Q: What surface of the target does this binder cover?

A: A patch of β-strands, with an adjoining loop and part of a helix, on YigI, a medium/long-chain acyl-CoA thioesterase from Gammaproteobacteria. The structures and binding effects here are model predictions, so experiments might show otherwise.

Q: The target sequence is: MSKLASLGYTLCEDMQGFSAIAGPYYEKTELGVVTRALEITEQHLNPQGVVHGGVSLAMMDFVIYRAIGDELTHDKQFATIQLNTNFLAAVKLGDVVYGRGRIQRSTRSVIFAEGELYTETRSTMQGTGIWKVLGSK

The starting nanobody is: DVQLVESGGGLVQAGGSLRLSCAASGFAVSDYWMYWGRQAPGKGREWVSGILGVTGKTAYASSVKGRFTISRDNAKNTLYLQMNNLKPEDTALYYCAKDEFGSARPFYWGQGTQVTVSS

Modelled complex:
Amino acid sequence: MSKLASLGYTLCEDMQGFSAIAGPYYEKTELGVVTRALEITEQHLNPQGVVHGGVSLAMMDFVIYRAIGDELTHDKQFATIQLNTNFLAAVKLGDVVYGRGRIQRSTRSVIFAEGELYTETRSTMQGTGIWKVLGSK
Amino acid sequence: DVQLVESGGGLVQAGGSLRLSCAASGFAVSDYWMYWGRQAPGKGREWVSGILGVTGKTAYASSVKGRFTISRDNAKNTLYLQMNNLKPEDTALYYCAKDEFGSARPFYWGQGTQVTVSS
């Protein structure tokens, strides 16, 4: 049983392809807010044994995208226009990284959103971005 | 400077109602996830209700759903908790909280307002 399962997290839907490789991501809902999580394993490390920066970037993109759906709808597609991030602290083998996203502004055609990644003790990444509203899936 | 000031608590008989207020300053309540939590004597703090940022989506703990209503007045920069059909188990110190994005926990809790429900 994974560490996240014992904490009440369940595997996110559609964990296949790149999301399964970069993840797998788990989620838990409390008071209508979905927190996503990733346990760092050896697959997430670069050759020097440090967590690859791309792991955090992929998680941030995933977290924000899913948060947009949580707040608006999962029936539409959104395309990333821009994602800007700041790496705030190191992530290490064995860490659980949590992620949340929120909408800053929603219009008919574009969504401005932000995300945060953090461990139990500190923030590890901050992100902001812009998504284009596409049609129905 | 962020400040949260709760008010509206008091003594009420079971089945009664109270409306709690949380006056905020230093930020706009409409921009952040805002919450009510409570702490009963001898127990840990529990989340009661939340209202989510720009979209205003609301959520409730199962123990209060249908009885409590969270709302906000953006012009007054104030968060509210309407509590109906109060029960003795609702007795607690009630806090509002601002979610500090970048942390899993709210950074700031007010001092709280006591709600006591007599049987």

How are mutants compared?

A: Each is judged against the template, the best design so far. Mutations are always in the binder, and numbering runs sequentially along each chain, not by an antibody scheme.

Q: Tyr32 in CDR1 rests against target Arg102, while the backbones of Gly102 and Ser103 in CDR3 hydrogen-bond to target Glu116. Is binding lower or higher after Y32L+G102M+S103T?

A: Lower, by prediction. No reliable binding geometry emerges. Losing glycine's flexibility may strain CDR3, but the three effects cannot be separated.

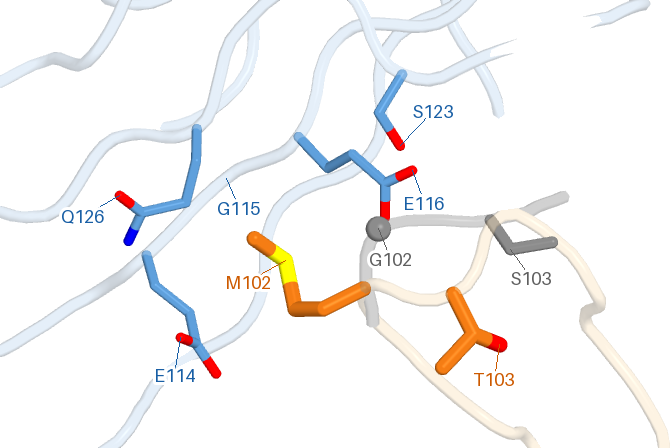
G102M and S103T near target Glu116 and Ser123, with old side chains gray, new ones orange and target residues blue. Dashes in these pictures mark polar contacts in a single prediction; a bond that most other predictions lack is treated as absent in the text.

Q: Leu52 in CDR2 touches target Val33, and Ala104 in CDR3 has no steady partner. Would L52K+A104G outcompete the template?

A: No, it is expected to lose. Its placement is uncertain, though lysine may suit a hydrophobic contact poorly, and glycine may loosen the loop.

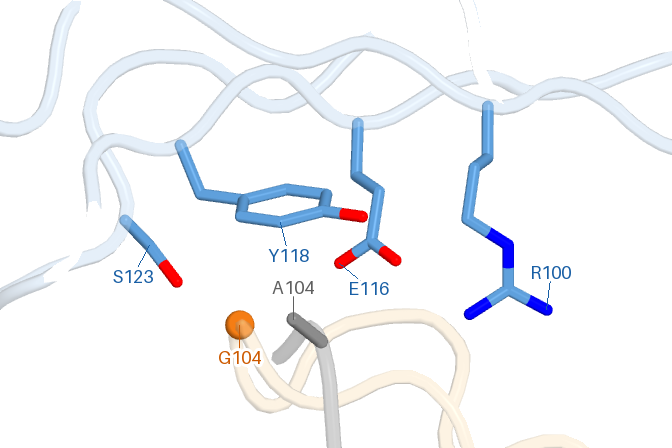
A104G near target Arg100, Glu116 and Tyr118.

Q: Y32E+L52A changes the residues touching target Arg102 and Val33. Does it improve, impair or maintain binding?

A: It likely maintains predicted binding, so the template stays. Without a dependable structure, two harmless mutations look the same as two that cancel.

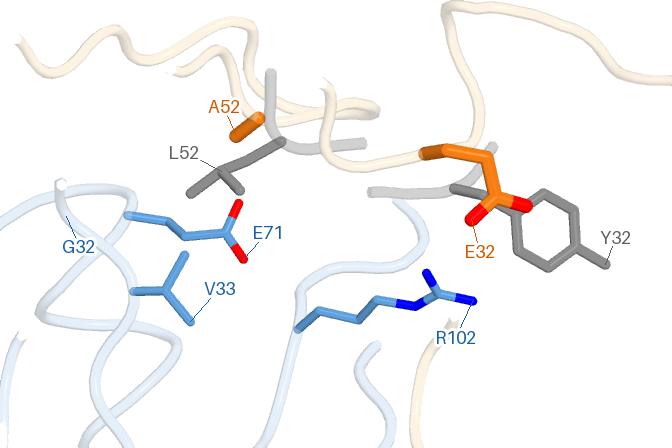
Y32E and L52A with target Gly32, Val33 and Arg102.

Q: Phe101 in CDR3 spans two target strands, Arg100 to Arg102 and Glu114 to Glu116. How does Y32F+F101R, which also alters CDR1's contact with Arg102, rate for affinity?

A: Most likely negative, in the model. The new contacts are unclear, but arginine would put positive charge beside two target arginines and give up a flat ring.

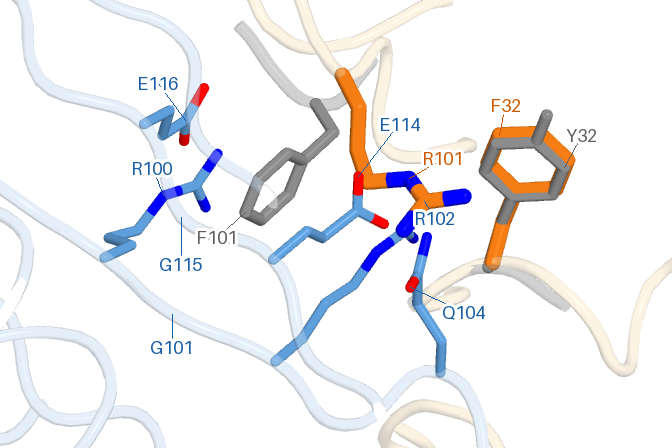
Y32F and F101R, laid onto the template's pose, near target Arg100, Arg102 and Glu116.

Q: Tyr35 in CDR1 touches target Leu31, Val54 in CDR2 meets target Gln104, and Gly102 bonds to target Glu116. Does Y35N+V54L+G102F bind better?

A: No, it is predicted to bind worse, with no clear docking arrangement. Asparagine may cover Leu31 less well, or phenylalanine may crowd CDR3.

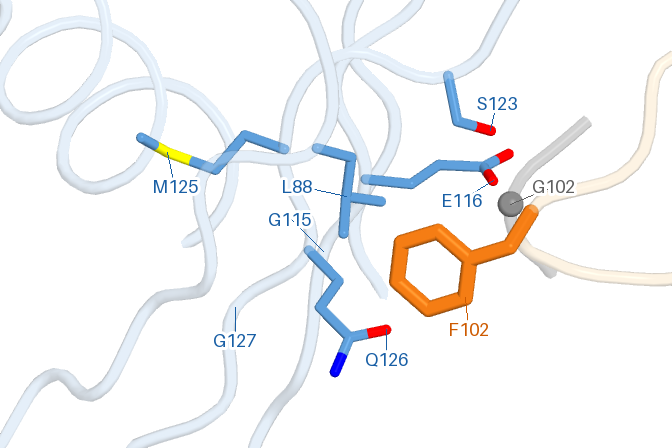
G102F near target Glu116, Ser123 and Met125.

Q: Asp31's backbone bonds to target Arg102, Asp99 in CDR3 forms a salt bridge with target Arg100, and Phe101 covers the strands. Is binding lower or higher after D31S+D99E+F101G?

A: Computed binding is lower. The mutant cannot be placed reliably. Removing the broad ring is a plausible cause, though it is not isolated here.

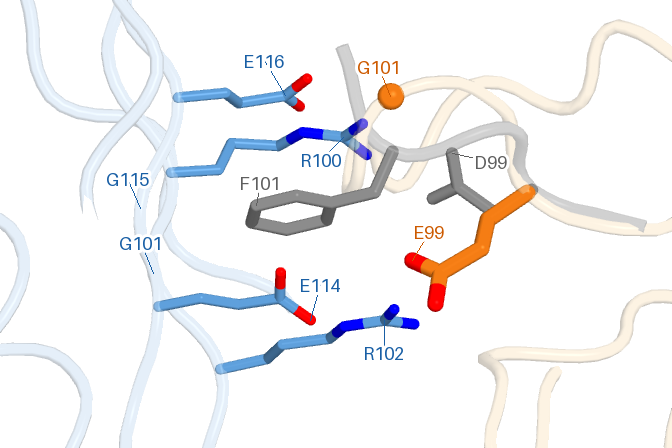
D99E and F101G, laid onto the template's pose, near target Arg100, Gly101 and Glu116.

Q: Would Y32E alone, replacing the ring against target Arg102, outcompete the template?

A: Yes, it is predicted to, and it becomes the template. Glu32 forms a salt bridge with Arg102, and binder Leu52 now also touches target Gly32. Opposite charge seems to suit this arginine better than a ring, which suggests L52A offset the benefit earlier.

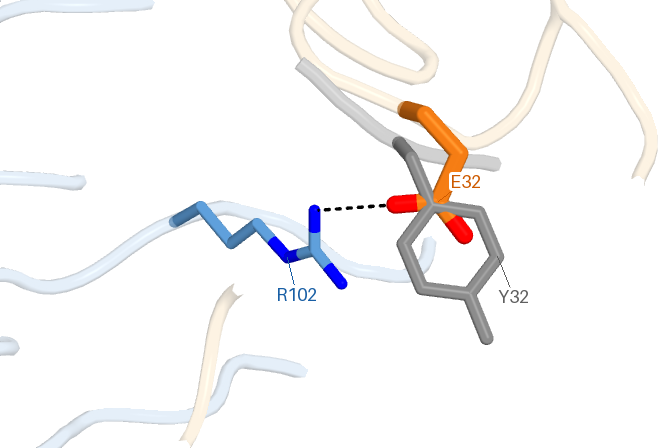
Y32E beside target Arg102.

Q: Trp33 in CDR1 lies against target Val33 and Arg100 to Arg102, and Ala104 now touches target Tyr118 and Arg122. What is the estimate for W33D+A104G?

A: It likely impairs modelled binding severely. No trustworthy complex results, but a small, charged aspartate could hardly replace tryptophan's wide surface. The glycine may contribute too.

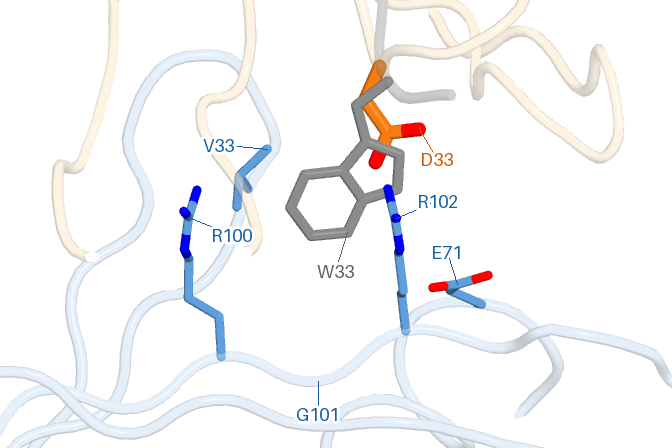
W33D with target Val33, Arg100 and Arg102.

Q: Glu32 pairs with target Arg102, Ala59 in CDR2 touches target Leu31, and Glu100 in CDR3 grazes target Arg100. Is E32L+A59L+E100W positive, negative or null for affinity?

A: Strongly negative, by prediction, and the geometry is unresolved. Leucine cannot keep the salt bridge, and the larger residues at 59 and 100 may not fit.

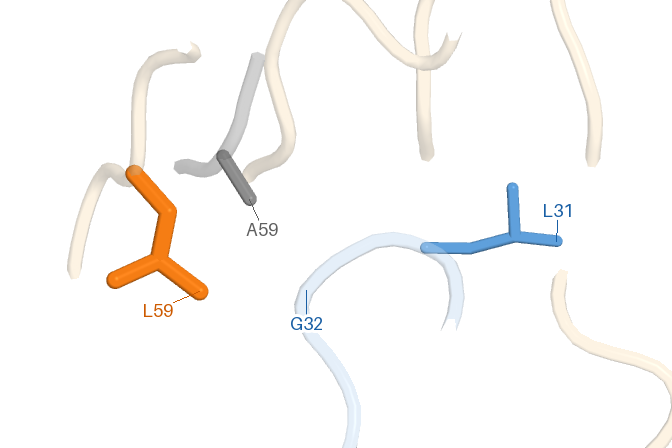
A59L beside target Leu31 and Gly32.

Q: Trp33 and Phe101 cover the target's strands, and Tyr35 touches its Leu31. Does W33Q+Y35S+F101Y help binding?

A: No, expected binding is far worse. There is no convincing pose to inspect, but trading two aromatic residues for smaller polar ones probably sacrifices much packing.

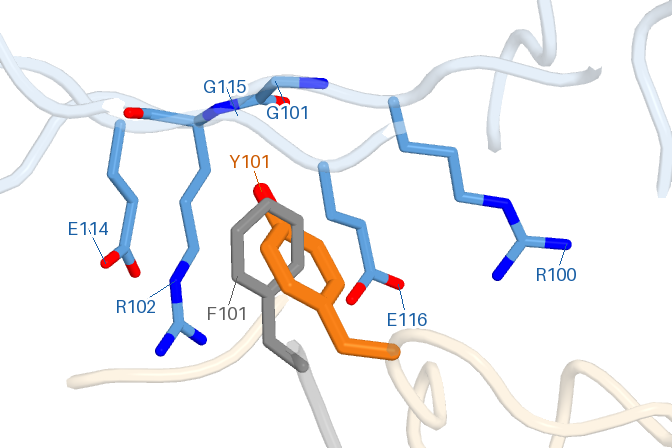
F101Y with target Gly101, Gly115 and their strand neighbours.

Q: Glu100 only brushes target Arg100, while Gly102 and Ser103 make backbone bonds to target Glu116. Is binding lower or higher after E100V+G102P+S103L?

A: Lower, in the model. Val100 still brushes Arg100, and Leu103 keeps its backbone bond and reaches target Tyr118. Pro102 touches Glu116 but has no amide hydrogen to donate, and binder Leu52 loses contact with target Gly32. Those losses may outweigh the added packing.

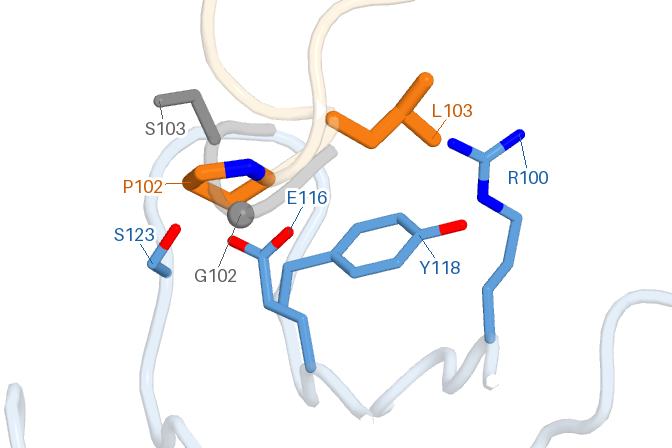
G102P and S103L near target Glu116 and Tyr118.

Q: Thr55 in CDR2 hydrogen-bonds to Glu71 on the target's helix and touches its Ile103, while Ser103 bonds to target Glu116. Would T55V+S103K outcompete the template?

A: Plausibly yes; the prediction makes it the new template. Val55 loses the hydrogen bond but still nestles against Glu71 and Ile103, while Lys103 merely skims target Glu116 and Ser123. A nonpolar residue may suit the spot beside Ile103, though neither mutation is assessed alone.

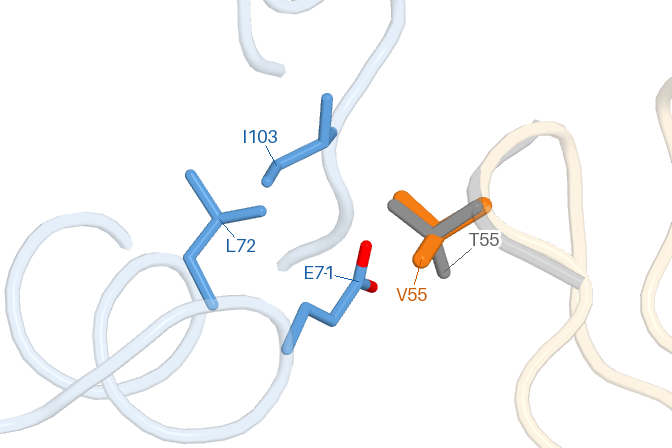
T55V with target Glu71, Leu72 and Ile103.

Q: Tyr35 meets target Leu31, Val55 meets target Glu71 and Ile103, and Phe101 spans the strands. Does Y35F+V55I+F101Y improve, impair or maintain binding?

A: It is expected to impair binding greatly, although each mutation is conservative. No reliable contacts explain this. Both mutants containing F101Y fare very badly, hinting at little room for a hydroxyl, but both carry other mutations.

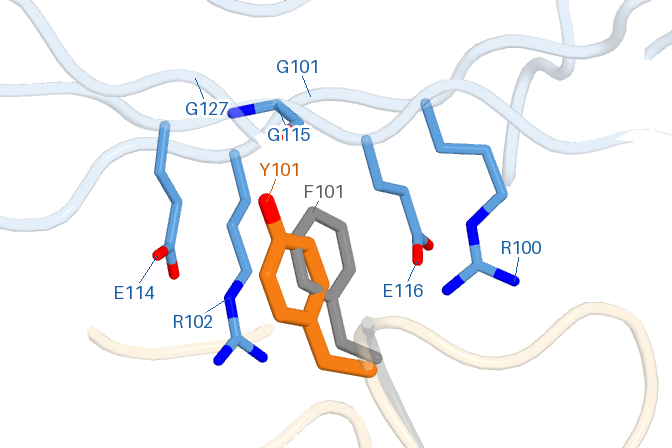
F101Y near target Gly101, Gly115 and Gly127.

Q: Asp99 holds the salt bridge to target Arg100. How does D99E alone rate for affinity?

A: Negative, according to the prediction. Glu99 keeps the bridge, and binder Asp31 gains a backbone bond to target Arg102, so the contacts do not explain the drop.

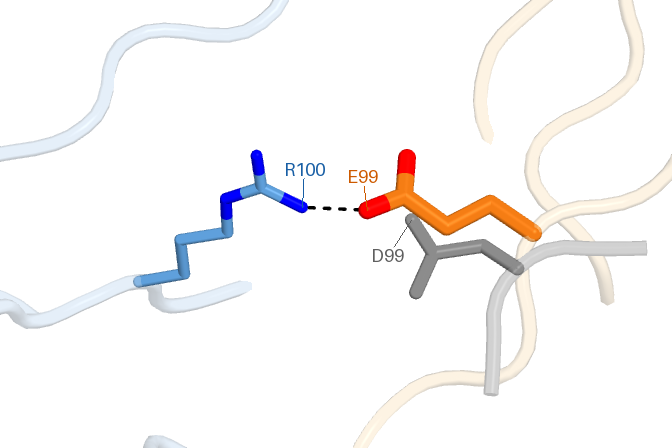
D99E beside target Arg100.

Q: Asp99 pairs with target Arg100, Lys103 skims target Glu116 and Ser123, and Pro106 in CDR3 has no stable contact. Does D99E+K103S+P106K bind better?

A: Yes, predicted binding goes up, and this becomes the template. Glu99 keeps the bridge despite nearing the like-charged Glu116. The backbones of binder Ser103 and Ala104 now bond to Glu116, and that of Gly102 to Ser123. Lys106 finds no lasting partner. Since D99E alone hurts, the gain presumably involves one or both other mutations, perhaps through a better-seated loop.

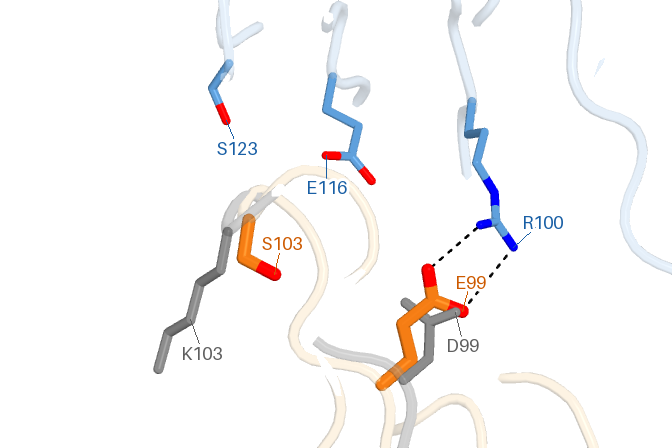
D99E and K103S with target Arg100, Glu116 and Ser123.

Q: Leu52 rests on target Gly32 and Val33. Is binding lower or higher after L52A?

A: Computed binding is lower, so the template stays. Ala52 makes no steady contact, probably because it is too short. This fits its apparent cancellation of Y32E earlier.

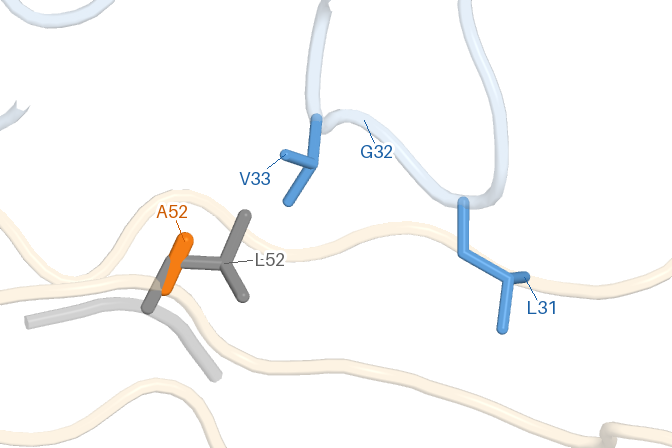
L52A near target Leu31, Gly32 and Val33.

Q: Which design is best overall?

A: The one carrying Y32E+T55V+D99E+P106K, with position 103 back to serine. It is predicted to bind far better than the start, and its interface is confidently modelled.

Its sequence is: DVQLVESGGGLVQAGGSLRLSCAASGFAVSDEWMYWGRQAPGKGREWVSGILGVVGKTAYASSVKGRFTISRDNAKNTLYLQMNNLKPEDTALYYCAKEEFGSARKFYWGQGTQVTVSS

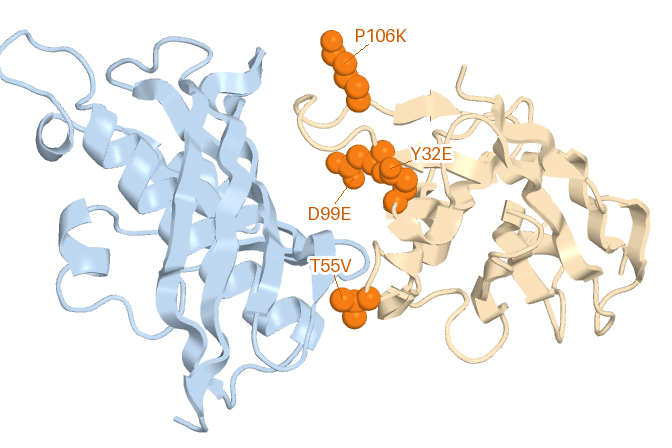
The whole final complex, with the target pale blue, the binder pale orange and side chains that differ from the start as orange spheres.

Q: What does this target want from a binder?

A: The predictions favor aromatic residues on the strands, Trp33 and Phe101, with acidic partners for the target's arginines: Glu32 for Arg102, and position 99 for Arg100. Glutamate at 99 is favored only alongside other CDR3 changes.

They also favor hydrophobic cover around that centre. Binder Tyr35, Ala59 and framework Trp47 meet target Leu31, Leu52 reaches target Gly32 and Val33, and Val54 and Val55 lie against target Ile103. Small residues at binder positions 102 to 104 offer their backbone to target Glu116.

They disfavor shortening Leu52. They also argue against replacing Trp33, Tyr35 or Phe101, or putting bulk or proline at binder position 102, although that evidence comes only from combined mutations.